The target was a DUF4177 domain-containing protein from Sphingomonadales.

Target sequence: MSAGKEFLAWDYHFASEGHSVPSPEFLRTKLTEFYEQGWSLVSAVPYTERGQEGFTTGIMHYLDRVIRP

Starting nanobody, numbered sequentially along the chain: EVQLVESGGGLVQAGGSLRLSCVASGINLSLNQMAWYRQPPGNERDWVATIVAEITAYADSVKGRFTVSRDNAKNTLYLQMNSLEPEDTATYYCWDFVHRIWGQGTLVTVSS

Backbone model:
């Protein structure tokens, strides 16, 4: 069996989504949608924009999906 | 050279519809995260909608009225805007998260 993977980065920037803090319901909904399309979460890394020190301003999500022959 | 070019803006009455296009050249949109933003007169750019792979998300103010989609064969991102309101008046921009570039923008004016 030969299995390749494809990778994707999803940037959840809270303010862009109209959120001041991360929304658990939004995250659950979107991660479920990704899962239904075959994506798996590899890593989630919170980040802070310059000038917003002391606050998490987004979460970068790295996902992969198996490519079947 | 990487470019994003928006089009489809114009003057429309409240309740009307428009479809914006964002044509990419020099890059392949594929599954990459792309977004639409808008900048109302005298205000900052606000997020409107995001598409990444097959997944979409929308600002609360446009949910149910706007639909983001893409056509990979045409390397084009779309924004279908229905039930337009005067508050939707803005210059609309597309954004490519991978290459960190904006288009030039297309003006949408919604009259009451």
């Amino acid at each position: 069996m030969s299995a390749g993977k494809e990778f994707l980065a999803w940037d959840y920037h809270f303010a862009s989504e109209g959120h001041s803090v991360p929304s658990p319901e939004f995250l659950r909904t979107k991660l479920t949608e990704f899962y239904e399309q075959g994506w798996s979460l590899v890593s989630a890394v919170p980040y802070t924009e310059r000038g917003q020190e002391g606050f998490t301003t987004g979460i970068m999500h790295y996902l992969d999906r198996v490519i079947r022959p | 050279e990487v470019q994003l070019v928006e089009s489809g803006g114009g003057l429309v009455q409240a309740g009307g519809s428009l479809r914006l296009s964002c044509v990419a050249s020099g890059i392949n949109l594929s599954l990459n995260q792309m977004a639409w933003y808008r900048q109302p007169p005298g205000n900052e750019r606000d997020w409107v909608a995001t598409i990444v792979a097959e997944i979409t998300a929308y600002a609360d103010s446009v949910k149910g009225r706007f639909t983001v989609s893409r056509d990979n064969a045409k390397n084009t991102l779309y924004l279908q805007m229905n039930s337009l309101e005067p508050e939707d008046t803005a210059t609309y921009y597309c954004w490519d998260f991978v290459h960190r570039i904006w288009g030039q923008g297309t003006l949408v004016t919604v009259s009451s």

All structures and outcomes here are model predictions, and none has been tested experimentally.

## Trial 1: V52I

The V52I variant seemed, in the model, to bind about as strongly as the starting design, our first reference. The binder's Val52, in CDR2, sat against the target's Leu8, Trp10 and Phe34, and isoleucine touched the same three residues. This hydrophobic patch apparently had room for another carbon but offered little in return, so valine stayed.

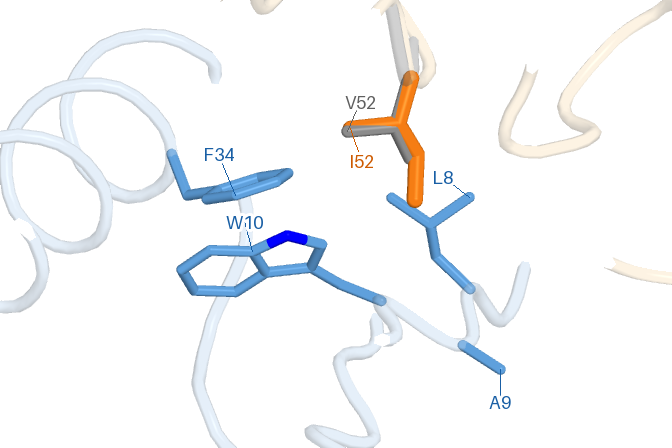
The V52I swap beside target Leu8, Trp10 and Phe34, with the old side chain gray, the new one orange and target residues blue. Throughout, dashed lines are the polar contacts of just the one model drawn; the text counts only contacts that most of the models share.

## Trial 2: E54D+I55L

According to the prediction, E54D+I55L bound far worse than the reference. In CDR2, Glu54 had rested on the target's Gln37 and formed a salt bridge with its Arg65, while Ile55 lay against the target helix at Glu33 and Phe34. The variant could not be placed reliably, so there were no new contacts to inspect. Aspartate has a shorter reach and leucine branches at a different carbon; either could have spoiled the fit, and both were dropped.

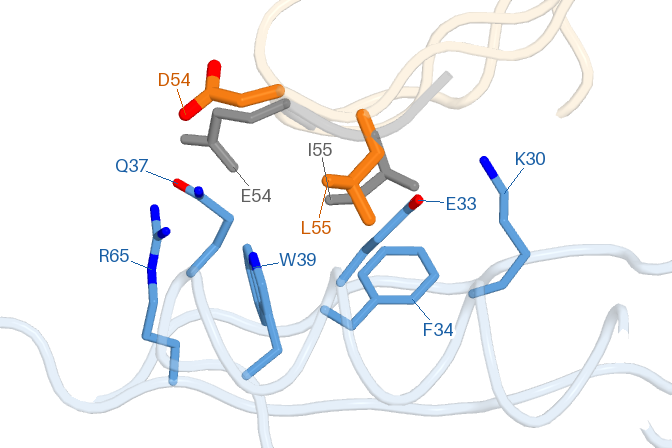
E54D+I55L near target Glu33, Phe34, Gln37 and Arg65.

## Trial 3: Q33K

With Q33K, the binder was predicted to hold the target far less tightly. Gln33, in CDR1, had packed against the target's Trp10 and Asp11 and hydrogen-bonded to the Asp11 backbone. Lysine might look a good partner for an aspartate, but no convincing complex emerged. I would infer that this site needed the neutral amide, which can both donate and accept hydrogen bonds. Gln33 was kept.

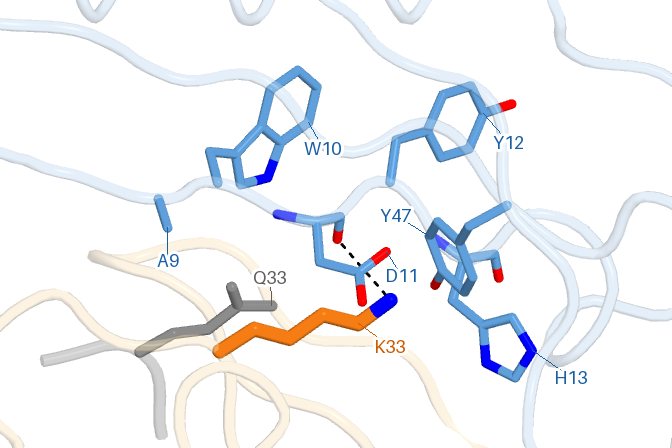
Q33K beside target Trp10, Asp11 and Tyr12.

## Trial 4: S30Y+F97R

With S30Y+F97R in place, predicted binding rose. Ser30 in CDR1 had made no consistent contact, whereas tyrosine reached the target's Glu6, lying against it and forming a hydrogen bond. In CDR3, Phe97 had only leaned on the target's Asp11; arginine kept that contact and added a salt bridge. Each swap gave an acidic side chain a suitable partner, although the credit could not be divided between them. This variant became the reference.

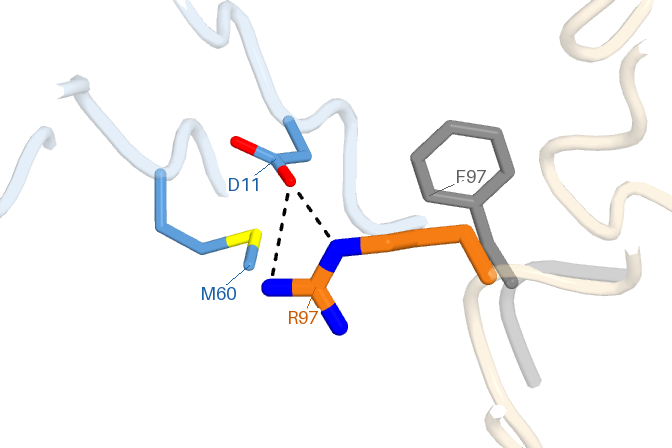
F97R with target Asp11 and Met60.

## Trial 5: M34L+E54T+V98N

With M34L+E54T+V98N, computed binding was stronger than for the reference. Binder positions 34 and 98 had no lasting contact with the target before or after. Glu54 had been touching the target's Gln37, hydrogen-bonding to Trp39 and pairing with Arg65, while threonine only grazed Gln37. Elsewhere, the binder's Leu31 picked up the target's Leu8.

The contacts did not readily explain the gain, though the salt bridge was evidently dispensable in this combination. All three swaps were carried forward.

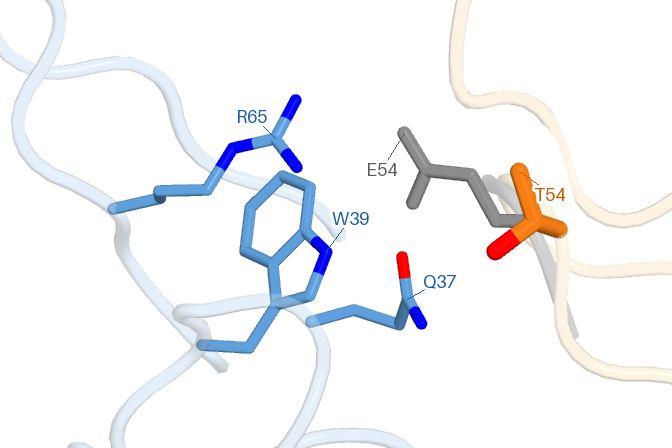
E54T near target Gln37, Trp39 and Arg65.

## Trial 6: I55V

In the model, the I55V variant seemed to bind about as strongly as the reference. The binder's Ile55 by then touched the target's Glu33, Phe34 and Gln37, and valine kept the first two. Both side chains branch at the beta carbon, which may have preserved the important part of the fit against the helix. With nothing gained, Ile55 remained.

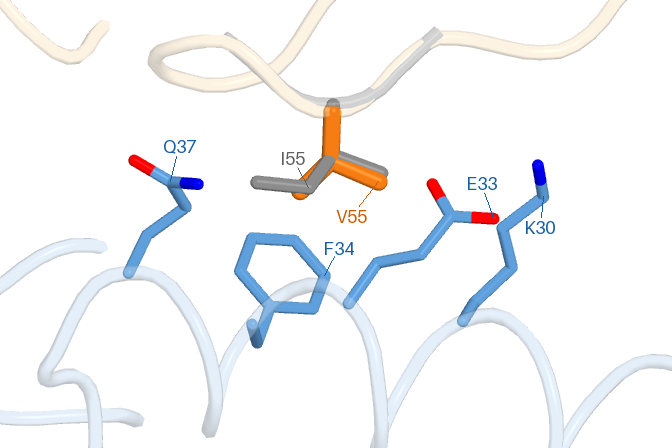
I55V against target Glu33, Phe34 and Gln37.

## Trial 7: Y30K+R97W

The prediction had Y30K+R97W binding worse than the reference. Lysine, despite its charge, did not take over Tyr30's contact with the target's Glu6. Tryptophan gave up Arg97's salt bridge to the target's Asp11 and settled against His13 and Ser16 instead. The binder's Thr50 gained a hydrogen bond to target Glu17, while its Leu31 lost Leu8. The new contacts apparently could not make up for releasing both Glu6 and Asp11 at these positions, and neither swap was kept.

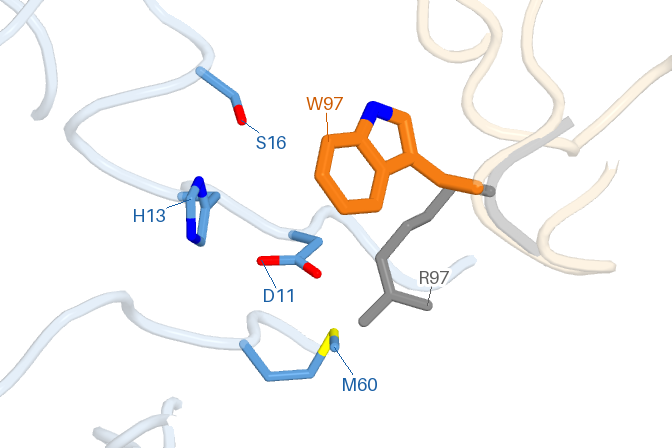
R97W among target Asp11, His13 and Ser16.

## Trial 8: T56S

With T56S, the modelled binder appeared to hold the target just as tightly. Thr56 in CDR2 hydrogen-bonded to the target's Lys30 through its own backbone, and serine did the same. A main-chain bond has no need of threonine's methyl group, which probably explained the indifference. The reference was unchanged.

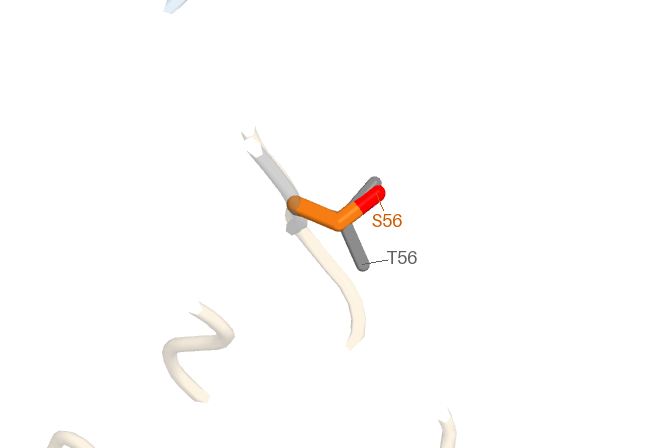
T56S, with no target residue close enough to be drawn.

## Trial 9: Y30P+T54V+I55V

With Y30P+T54V+I55V in place, predicted binding fell. Proline lost Tyr30's hydrogen bond and packing with the target's Glu6. Val54 sat more firmly on the target's Gln37 than threonine had, while Val55 let go of that residue and kept Glu33 and Phe34. Since I55V alone had been neutral, I suspected position 30, where proline also constrains the loop, though T54V could not be cleared. The variant was set aside.

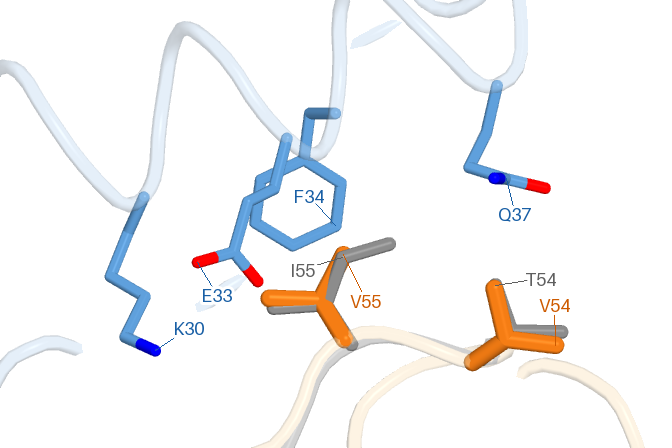
T54V+I55V beside target Glu33, Phe34 and Gln37.

## Trial 10: V52T

With V52T, computed binding was far weaker than for the reference, and the model found no dependable arrangement of the complex. Threonine is nearly the shape of valine, but it would put a hydroxyl where a methyl had faced the target's Leu8, Trp10 and Phe34. Burying that group without a hydrogen-bond partner is costly. Given that isoleucine had been tolerated, the requirement here looked to be a nonpolar surface more than an exact size. Val52 stayed.

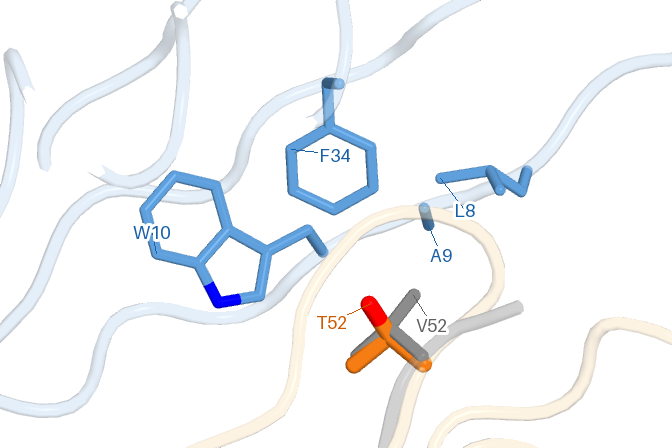
V52T laid onto the earlier design's pose, with target Leu8, Trp10 and Phe34.

## Trial 11: L31R

The L31R variant seemed to bind less strongly than the reference in the model. Leu31, in CDR1, had touched the target's Glu6, Leu8 and Trp39. Arginine formed a salt bridge with Glu6 and kept Leu8 but lost Trp39. Meanwhile the binder's Tyr30 came away from Glu6, and its Ile55 from target Gln37.

There were gains too, with binder Tyr37 hydrogen-bonding to target Ser16 and binder Ala53 reaching Leu8. Still, the salt bridge seemed to have been bought by displacing an existing partner of Glu6 and giving up hydrophobic packing. Leucine was retained.

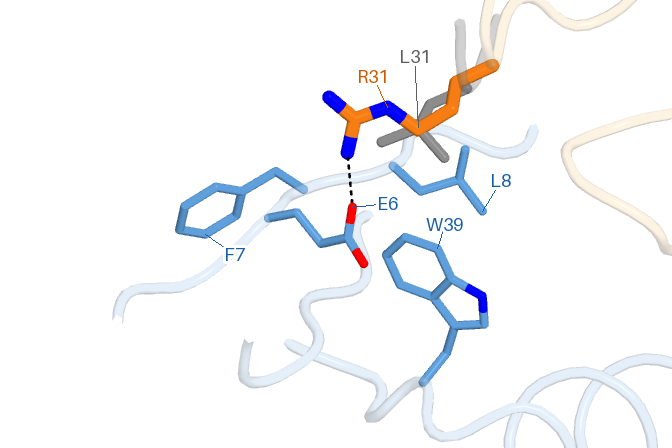
L31R with target Glu6, Leu8 and Trp39.

## Trial 12: Y30D+A57L

According to the prediction, Y30D+A57L bound worse than the reference. Asp30 made no stable contact, unsurprisingly for an acid near the target's Glu6, and the binder's Leu31 slipped off target Leu8. In CDR2, Ala57 had touched the target's Phe26, whereas leucine met Trp10 and Lys30 instead. Losing Tyr30 could have masked a benefit at position 57, so the leucine could not be judged on its own. Neither swap went forward.

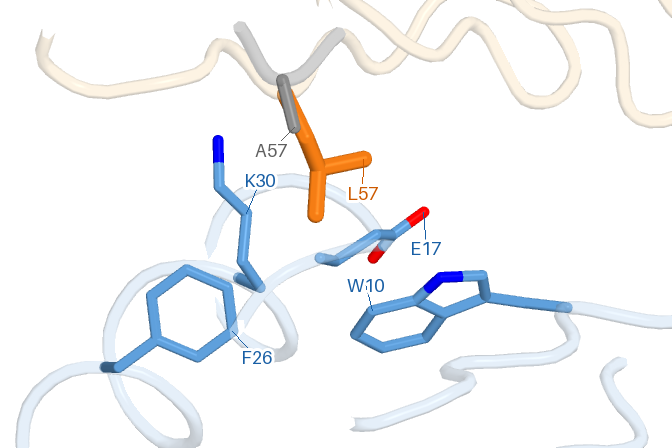
A57L among target Trp10, Phe26 and Lys30.

## Trial 13: L31F+I55P+A57L

With L31F+I55P+A57L, the binder was predicted to grip the target far less tightly, and its placement was too uncertain to show contacts. The swaps disturbed three contact sites at once: Leu31 on the target's Glu6, Leu8 and Trp39, Ile55 along the helix, and Ala57 on Phe26. Proline could well have distorted CDR2, but no single swap could be blamed. The reference stood.

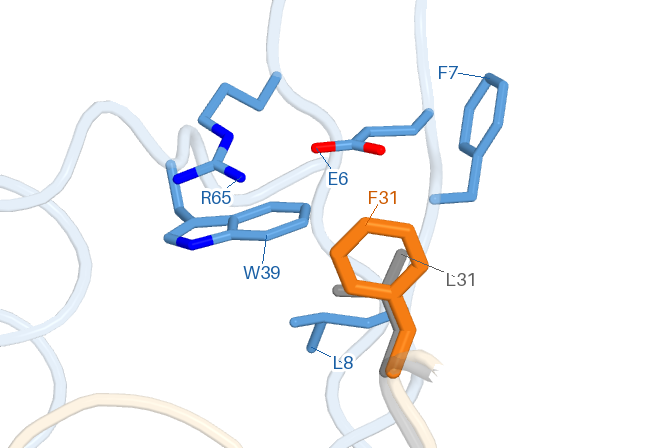
L31F laid onto the earlier design's pose, near target Glu6, Leu8 and Trp39.

## Trial 14: Y30I+L31R+A53V

With Y30I+L31R+A53V in place, computed binding fell sharply. Ile30 did not engage the target's Glu6 as tyrosine had. Arg31 again paired with Glu6, this time touching neither Leu8 nor Trp39. In CDR2, Ala53 had rested on the target's Trp39, but valine met Leu8 instead, and the neighbouring Val52 lost target Trp10. The hydrogen bond from binder Tyr37 to target Ser16 reappeared. I read this as polar gains failing to repay lost packing on both tryptophans. The swaps were discarded.

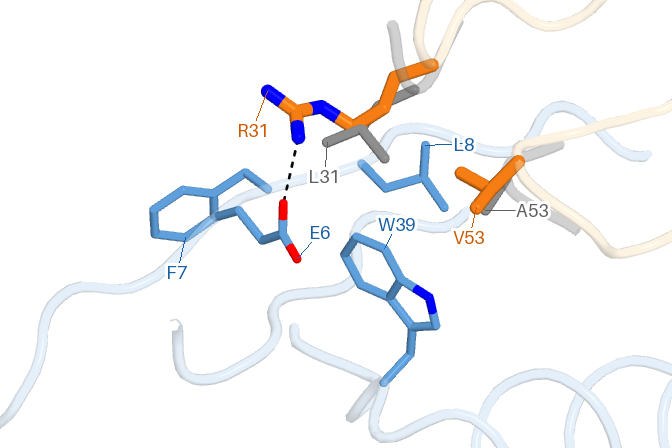
L31R+A53V near target Glu6, Leu8 and Trp39.

## Trial 15: Y30W+L31F+I55L

With Y30W+L31F+I55L, predicted binding was far weaker than for the reference, and no trustworthy complex was obtained. Two bulkier rings may have crowded the area where Tyr30 and Leu31 had met the target's Glu6, Leu8 and Trp39. Leucine may also have suited the target helix poorly, since both variants carrying I55L fared badly, but it was never tried alone. Nothing was carried forward.

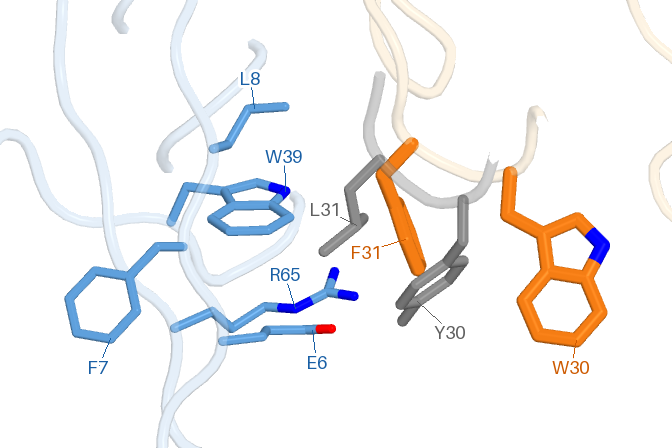
Y30W+L31F beside target Glu6, Leu8 and Trp39.

## Trial 16: Y30R+L31F

The modelled Y30R+L31F variant seemed to bind less strongly than the reference. Arg30 replaced tyrosine's hydrogen bond and packing with a salt bridge to the target's Glu6. Phe31 kept leucine's contacts with Glu6 and Trp39 but missed Leu8. A flat ring perhaps fitted this spot less well than a branched aliphatic chain, and charge pairing with Glu6 was again not enough. Tyr30 and Leu31 stayed.

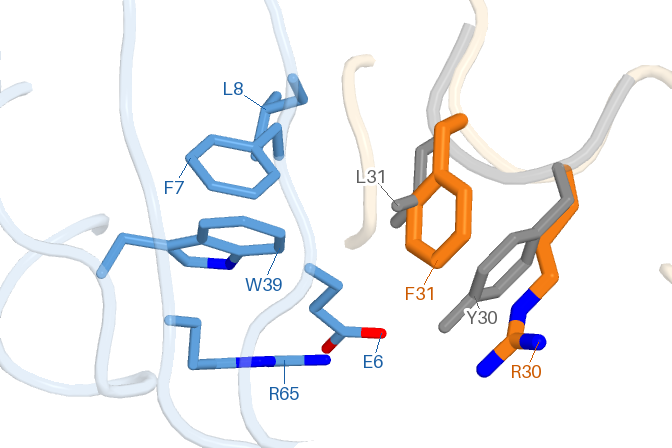
Y30R+L31F with target Glu6, Leu8 and Trp39.

## Trial 17: L31Y+T50I+R97N

By the prediction, L31Y+T50I+R97N bound far worse than the reference. Tyr31 lay on the target's Glu6 and hydrogen-bonded to it, but abandoned Leu8 and Trp39, while the binder's Tyr30 left Glu6 for a hydrogen bond to target Arg65. Position 50 in CDR2 remained marginal, brushing target Trp10 instead of Glu17. Asn97 offered the target's Asp11 a hydrogen bond in place of the salt bridge, and framework Trp47 lost target Ser16. These losses probably added up, and the variant was dropped.

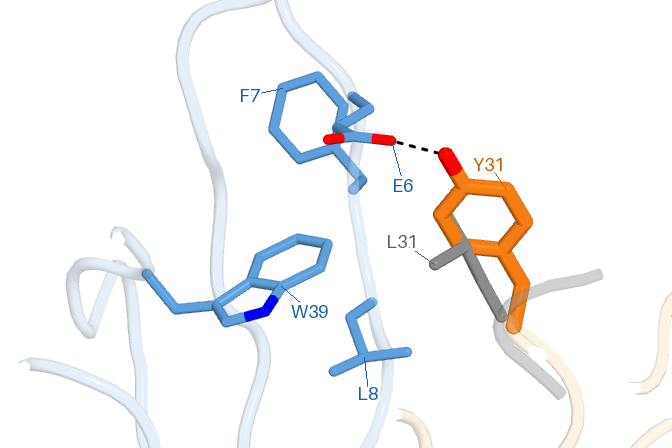
L31Y near target Glu6, Leu8 and Trp39.

## Trial 18: A57M

With A57M, the binder appeared in the model to hold the target more tightly. Ala57 had reached only the target's Phe26; methionine kept that contact and added Trp10 and Lys30. Leucine had also reached those two, but without Phe26. A flexible, unbranched chain presumably could settle among the two rings and the aliphatic stem of the lysine together. As a lone swap, A57M could take the credit, and it was kept.

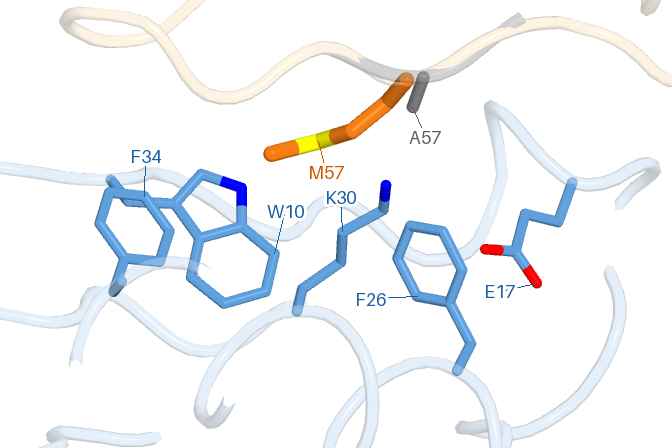
A57M among target Trp10, Phe26 and Lys30.

## The final design

The best design overall carried S30Y+M34L+E54T+A57M+F97R+V98N. It was predicted to bind far better than the starting nanobody, with a confidently modelled interface.

Final sequence: EVQLVESGGGLVQAGGSLRLSCVASGINLYLNQLAWYRQPPGNERDWVATIVATITMYADSVKGRFTVSRDNAKNTLYLQMNSLEPEDTATYYCWDRNHRIWGQGTLVTVSS

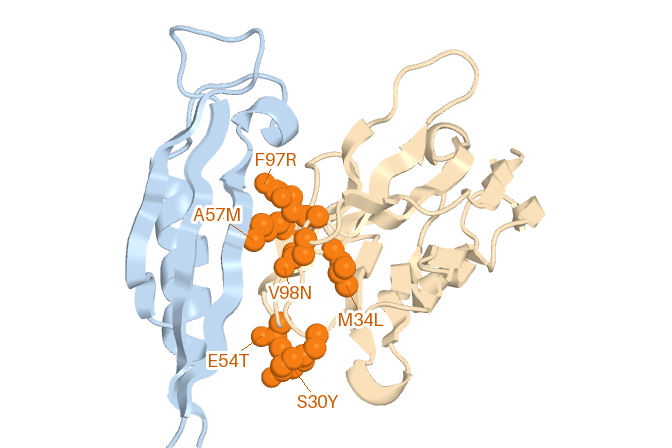
The whole final complex, with the target pale blue, the binder pale orange and side chains that differ from the start as orange spheres.

## What this target wanted

The predictions favored nonpolar side chains over the target's Leu8, Trp10, Phe26, Phe34 and Trp39. On the binder, that meant leucine at 31, valine or isoleucine at 52 and 55, and methionine at 57, with Ala53 retained against Trp39.

Around that patch, they favored Tyr30 for the target's Glu6, Gln33 for the backbone of Asp11 and Arg97 for its side chain, although Tyr30 and Arg97 were only ever changed alongside other residues. Position 56 worked through its backbone and accepted threonine or serine, and position 54 could do without a salt bridge.

The clearest things to avoid, on these predictions, were threonine at 52, lysine at 33 and arginine at 31. Aromatics at 31, leucine or proline at 55, and replacements for Tyr30 or Arg97 also fared poorly, but only in combinations. Above all, the predictions favored keeping the hydrophobic packing intact over trading it for a new charge pair.